The starting design is a 119-residue nanobody (VHH) that sits against a mostly helical face of its target, a bacterial DNA-binding transcriptional regulator with an XRE-family helix-turn-helix domain.

Target sequence: MPASSNLTLFGKTVRRLREELGYSQEELAERAGLHRNYVGGVERGERNIALDNIVKLAKALSVRSRDLFQSLP

Starting design: QVQLQESGGGLVQAGGSLRLSCAASGFSSIPYFMGWYRQAPGKEREFVAAILSDGDTVYADSVKGRFTISRDNAKNTVYLQMNSLKPEDTAVYYCAALGRVGGILKWYWGQGTQVTVSS

Predicted starting complex, target first:
């Protein structure tokens, strides 16, 4: 799956927010109700992201969905 | 409170260069990302380039190899060096940042600076 510049920016944003909280990818995945491989792929910009999963990630990162969403076109 | 102030736009002939600057103030810490989006008349705003708090960079495919983003942390200022400019690069360029104020994460936008590339 090719990474786009917008998916790359989104993934790097998720990674920085996760690292600020001190979470591993596994801990973020658990809190978001997602698989760790999915979180890893998202952070690398390798996955398109369903809207519901953006909401799950935002909740787990304690940020608003719209601020994460603005990393996408 | 938060201010993003762009400068450096103007008129330039194709093949020329410009350097944009964006000075940021009012954030509680270095923004997670600072970067540039652009909007041509009648088109949607599109991503151009960003620099992360750790110095890593991301570029749109249309500008890779021609544009370079950099940051001066002491001045909290981001620069976009635009080389080999094409008429297709004509747009209003907006500085954007994702950062925290009082613990609240938000996107912030500048007022924009016009870049016009003539053939």

Residues are numbered sequentially along each chain, without an antibody numbering scheme. All structures here are computed, and every statement about binding rests on a predicted score for the interface rather than a measurement.

In CDR1, Tyr32 lies against target Leu17 and Glu20, while Phe33 joins framework Phe47 on target Leu9. CDR2 gathers Leu52, Asp56 and Val58 around target Lys12, and Ser53 hydrogen-bonds to target Arg16. In CDR3, Arg100 pairs with target Glu20, Leu105 covers target Leu17 and Val63, and Trp107 meets target Asp67, Gln70 and Ser71. This design is the initial running best.

The first variant, p.Leu52Tyr in CDR2, is predicted to bind more weakly. Leucine rests against target Lys12, whose long hydrocarbon stem suits an aliphatic neighbour. The tyrosine has no reliable modelled position, so crowding by its ring is only a possible cause.

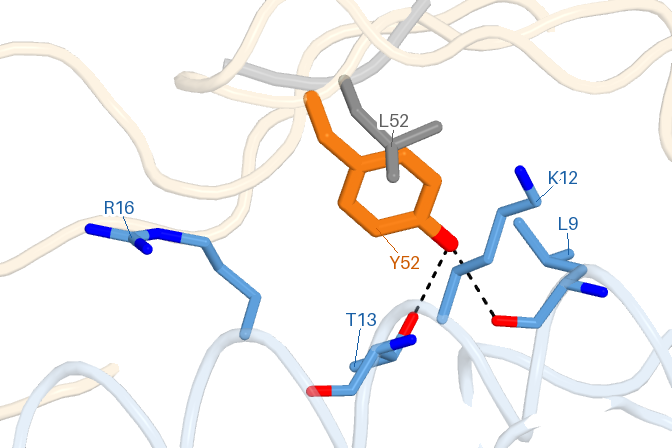
The p.Leu52Tyr site, with the old side chain gray, the new one orange, and target Leu9, Lys12, Thr13 and Arg16 blue. Only one of the repeated predictions is pictured each time, with dashes for its possible hydrogen bonds; the discussion ignores those that don't recur across predictions.

Changing CDR1 and CDR2 together, p.Tyr32Arg/p.Asp54Gln is inferior by the score. Tyr32 covers target Leu17 and hydrogen-bonds to Glu20, whereas Asp54 only grazes target Arg16. Neither replacement is placed with confidence, and their effects cannot be separated.

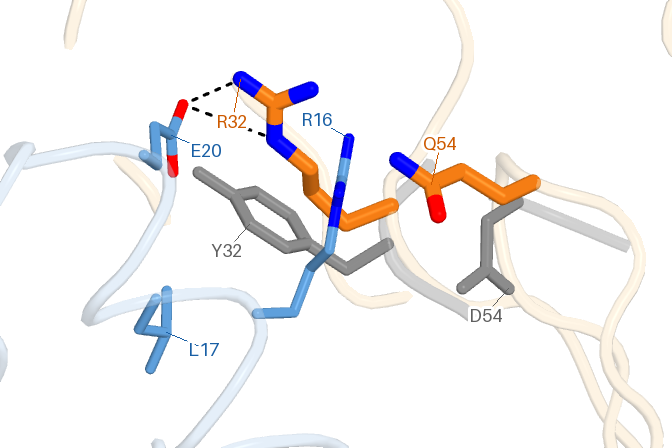
The p.Tyr32Arg/p.Asp54Gln sites with target Arg16, Leu17 and Glu20.

In CDR3, p.Leu98Thr is predicted to bind more weakly. Leu98 makes only glancing contact with target Thr13 and Asp67, and the position of the shorter, more polar threonine is uncertain. The contacts do not explain the loss.

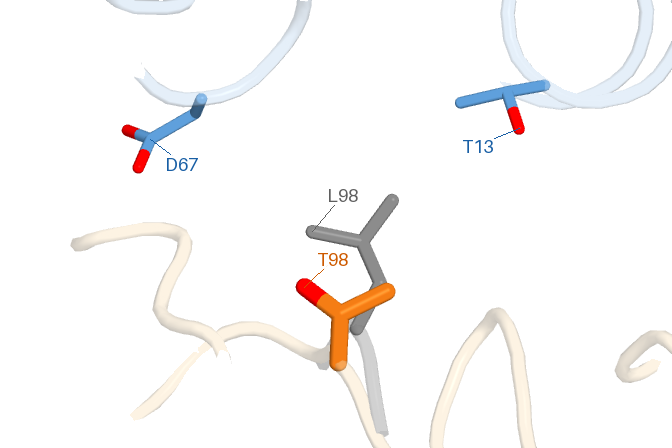
Substitution p.Leu98Thr beside target Thr13 and Asp67.

With p.Leu52Asp, predicted binding is about unchanged. Nonpolar contact with target Lys12 gives way to a salt bridge with the same residue, and binder Leu98 settles against target Thr13. Lysine offers both a greasy stem and a charged tip, so one interaction plausibly compensates for the other. The running best keeps Leu52.

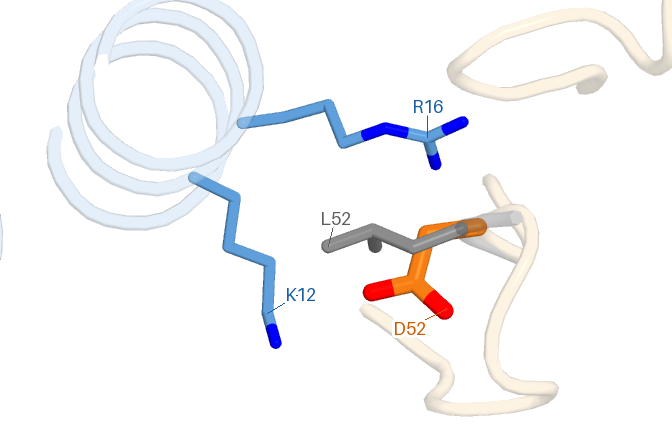
Substitution p.Leu52Asp with target Lys12 and Arg16.

The CDR3 variant p.Trp107Asp is level with the running best by the score. Tryptophan hydrogen-bonds to the backbone of target Asp67 and lies across Asp67, Gln70 and Ser71. Aspartate retains the Gln70 contact but brings its negative charge near Asp67. Gains elsewhere may offset this: binder Phe33 reaches target Gln70, framework Tyr37 hydrogen-bonds to that residue's backbone, and binder Ala50 meets target Leu9. The substitution is not carried forward.

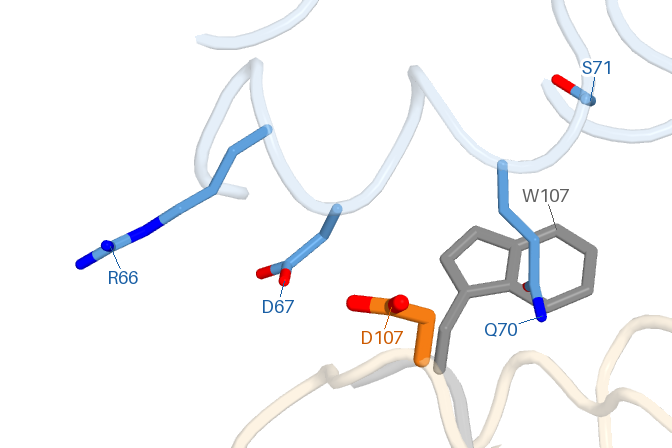
A view of p.Trp107Asp with target Arg66, Asp67, Gln70 and Ser71.

Variant p.Arg100Asn, also in CDR3, is predicted to bind more weakly. Arginine forms a salt bridge with target Glu20 that a short, neutral amide cannot reproduce. That is the likely cost, although the asparagine's own contacts are unresolved.

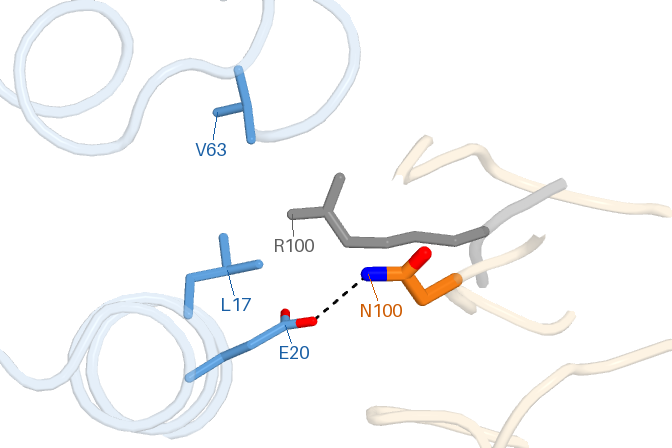
The p.Arg100Asn site with target Leu17, Glu20 and Val63.

The CDR2 pair p.Leu52Ile/p.Val58Gln is inferior by the score. Both original residues touch target Lys12, and Val58 also touches target Thr8. Altered branching at 52 or a longer, polar side chain at 58 could disturb this fit, but the model gives no dependable arrangement to tell them apart.

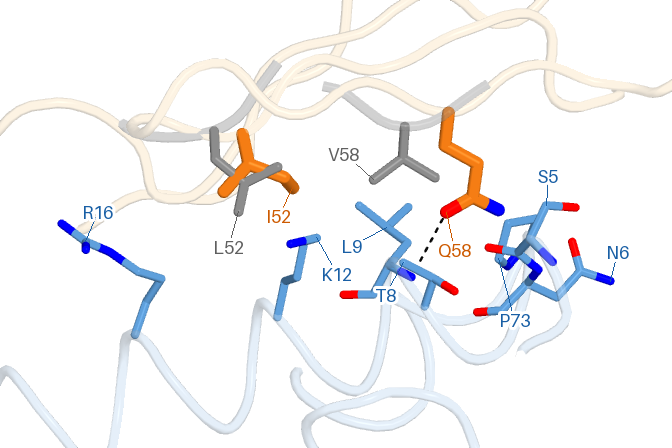
The p.Leu52Ile/p.Val58Gln sites among target residues including Ser5, Thr8, Leu9, Lys12 and Arg16.

In CDR1, p.Tyr32Leu is predicted to bind more tightly. Leucine gives up tyrosine's hydrogen bond and contact with target Glu20, keeps Leu17 and adds Arg16. Binder Leu52 also gains contact with target Arg16. An aliphatic fit against Leu17 and the arginine's stem seems to be worth more here than the hydroxyl's bond. This variant becomes the running best.

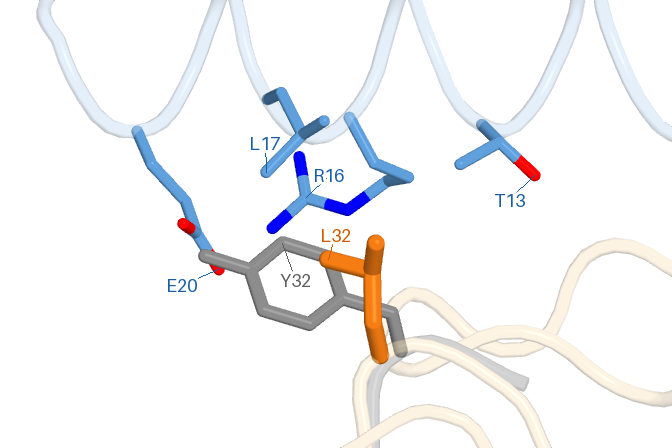
Substitution p.Tyr32Leu with target Thr13, Arg16, Leu17 and Glu20.

On the Leu32 background, p.Ser53Trp in CDR2 is inferior by the score. Serine's small hydroxyl hydrogen-bonds to target Arg16. Tryptophan cannot be placed reliably, but it removes that hydroxyl and adds considerable bulk, either of which could matter.

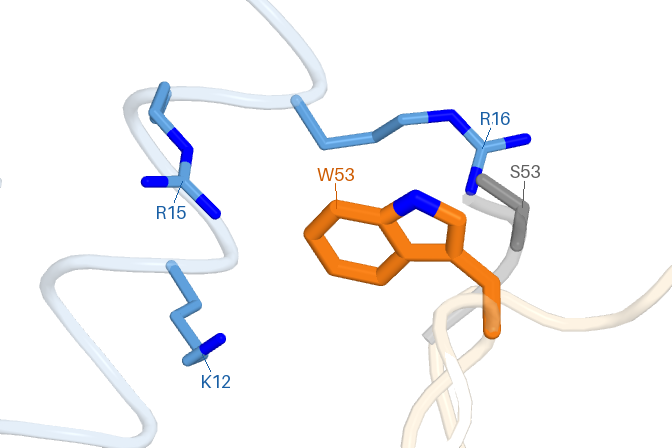
The p.Ser53Trp site with target Lys12, Arg15 and Arg16.

One position along, p.Asp54Trp is predicted to bind far more weakly. In the running best, Asp54 leans on target Arg16 while sitting near the like-charged Glu19. Removing that repulsion is evidently not enough to compensate. A large neutral ring may suit this charged patch poorly, though its placement is uncertain.

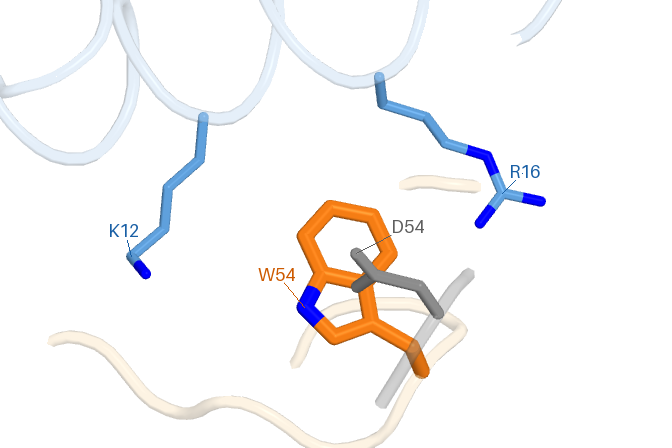
Substitution p.Asp54Trp beside target Lys12 and Arg16.

Variant p.Leu52Asn is inferior by the score. Leu52 now touches both target Lys12 and Arg16, and the asparagine has no well-defined position. Since the similarly sized aspartate holds level on the earlier background, one reading is that asparagine gives up nonpolar contact with no charge to offer in exchange.

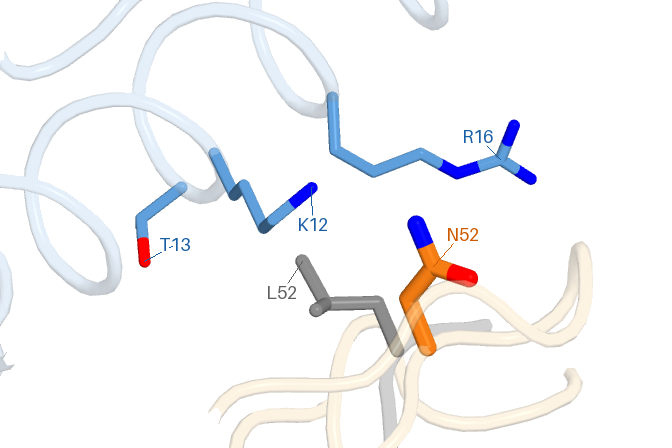
A view of p.Leu52Asn with target Lys12, Thr13 and Arg16.

Back in CDR3, p.Leu98Arg is far inferior by the score. The leucine only brushes target Thr13 and Asp67, and the arginine is not confidently located, so contacts leave the size of the drop unexplained. Taken with the threonine result, it suggests that this position favors a nonpolar side chain, perhaps to support the loop.

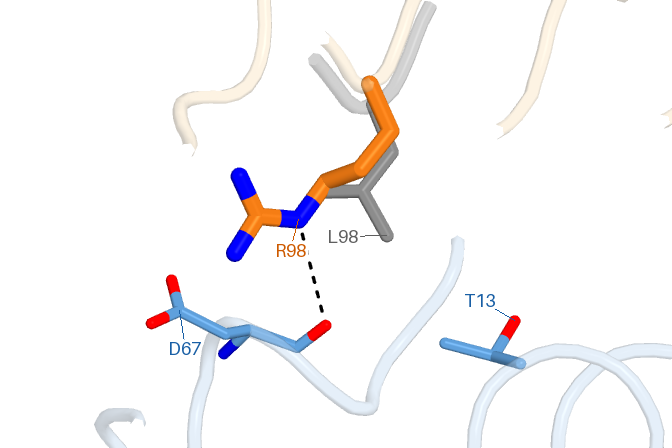
The p.Leu98Arg site with target Thr13 and Asp67.

With p.Trp107Phe, the nanobody is predicted to bind more tightly. Tryptophan on this background contacts target Asp67 and Gln70 and hydrogen-bonds to the Asp67 backbone. Phenylalanine lies against target Gln70 and Ser71 and bonds to Asp67 through its own backbone. Binder Phe33 also reaches target Ser71, Tyr37 hydrogen-bonds to that serine's backbone, and Ala50 meets target Leu9. The smaller ring may let the surrounding surfaces close together. Phe107 joins Leu32 in the running best.

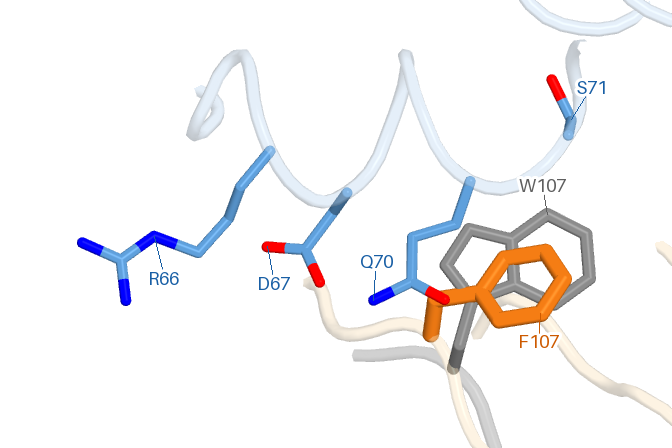
Substitution p.Trp107Phe with target Arg66, Asp67, Gln70 and Ser71.

The neighbouring p.Lys106Gly leaves predicted binding much the same. Lysine lies against target Arg64, providing contact but bringing two positive charges together, while glycine merely skims target Asp67. Binder Leu32 also loses contact with target Arg16, and the backbone of binder Thr57 loses a hydrogen bond to target Lys12. Reduced repulsion may balance these losses. Lys106 stays.

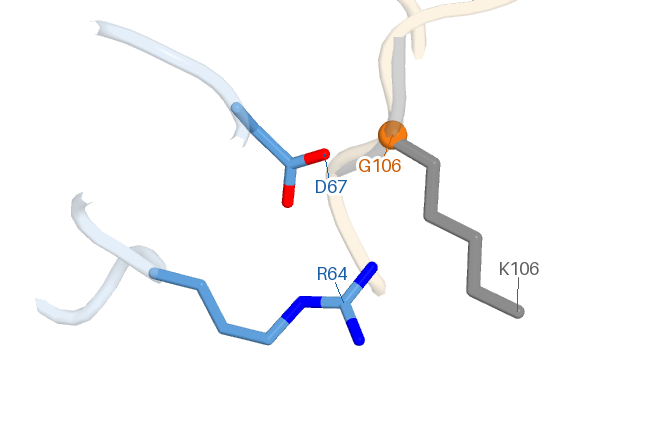
The p.Lys106Gly site with target Arg64 and Asp67.

The CDR3 pair p.Arg100Asn/p.Leu105Asp is predicted to bind far more weakly. Position 100 loses its salbridge to target Glu20 and finds no lasting partner. Where Leu105 covers target Leu17 and Val63, aspartate keeps only Leu17 and puts a negative charge near Glu20. Binder Tyr37, Ala50 and Leu98 lose their respective contacts with target Ser71, Leu9 and Asp67, although Lys106 gains one with Asp67. An acid on this nonpolar patch probably adds to the cost of losing arginine, but p.Leu105Asp is not tested alone.

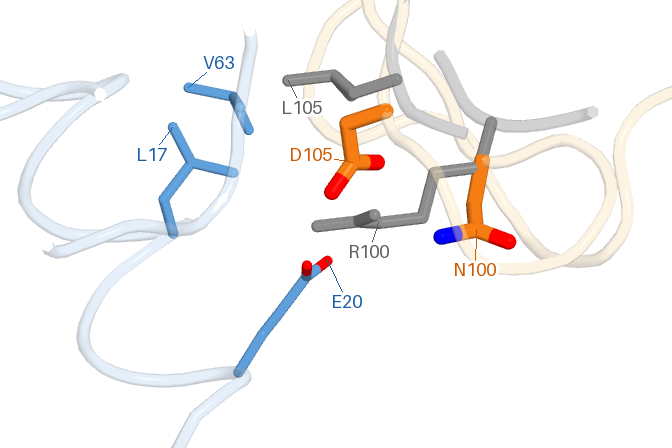
The p.Arg100Asn/p.Leu105Asp sites with target Leu17, Glu20 and Val63.

By the score, p.Arg100Phe is inferior to the running best. The ring finds target Leu17, but the salt bridge to Glu20 disappears. Binder Ala50 leaves target Leu9, and Lys106 no longer holds its charge near target Arg64. With both an amide and an aromatic ring falling short at 100, the charge pairing appears to be what matters.

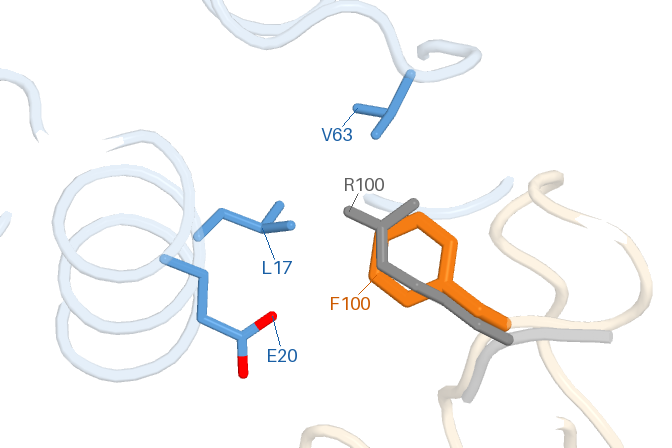
Substitution p.Arg100Phe with target Leu17, Glu20 and Val63.

Variant p.Leu32Ile/p.Leu52Val, spanning CDR1 and CDR2, is predicted to bind more tightly. Ile32 keeps target Arg16 and Leu17 and adds Thr13. Val52 touches target Lys12 and Arg16, where leucine on this background reaches only Lys12. The hydrogen bond from the binder's Thr57 backbone to target Lys12 is lost. Compact, beta-branched side chains may fit this helix more closely, though neither substitution can take the credit alone. Both are carried forward.

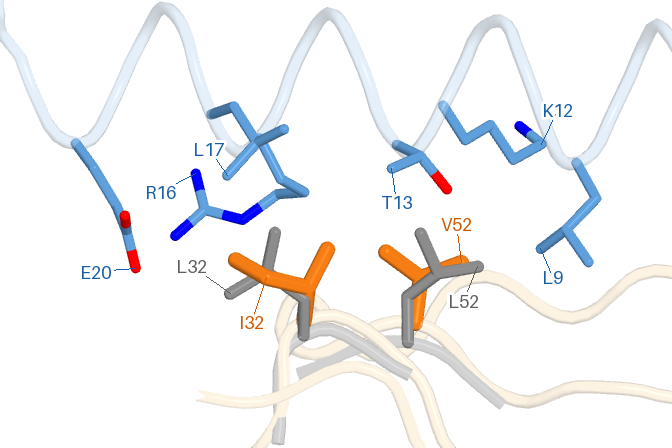
The p.Leu32Ile/p.Leu52Val sites with target Leu9, Lys12, Thr13, Arg16, Leu17 and Glu20.

The best design overall is p.Tyr32Ile/p.Leu52Val/p.Trp107Phe relative to the start. It is predicted to bind far more tightly than the starting design, and its interface is modelled with confidence.

Final design: QVQLQESGGGLVQAGGSLRLSCAASGFSSIPIFMGWYRQAPGKEREFVAAIVSDGDTVYADSVKGRFTISRDNAKNTVYLQMNSLKPEDTAVYYCAALGRVGGILKFYWGQGTQVTVSS

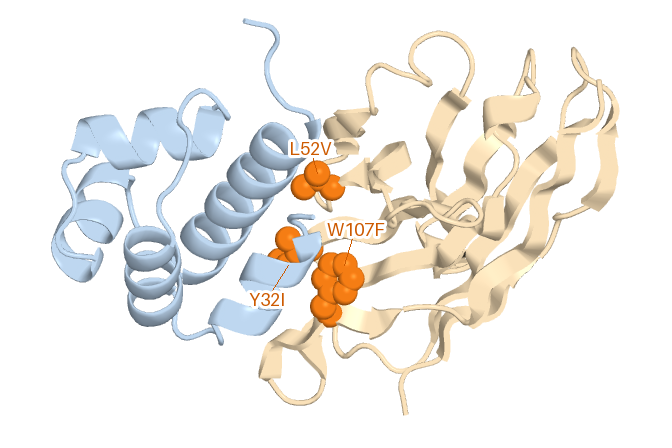
The whole final complex, with the target pale blue, the binder pale orange and the side chains that differ from the start as orange spheres.

Against this target, the predictions favor compact aliphatic side chains at binder positions 32 and 52, facing target Lys12, Thr13, Arg16 and Leu17. They favor phenylalanine at 107, against target Gln70 and Ser71. Further nonpolar contact comes from Phe33, Phe47 and Ala50 around target Leu9, Val58 near target Thr8, and Leu105 on target Leu17 and Val63. Leu98 is worth keeping despite its modest contacts. Among polar residues, the results support Arg100 opposite target Glu20, and small Ser53 and Asp54 beside target Arg16. The Asp56 salt bridge to target Lys12 and the Tyr37 bond to target Ser71 complete the modelled interface, though neither binder position is varied.

The predictions disfavor bulky aromatics at binder positions 52 to 54, asparagine at 52, polar or charged replacements at 98, and loss of the positive charge at 100, especially together with an acid at 105.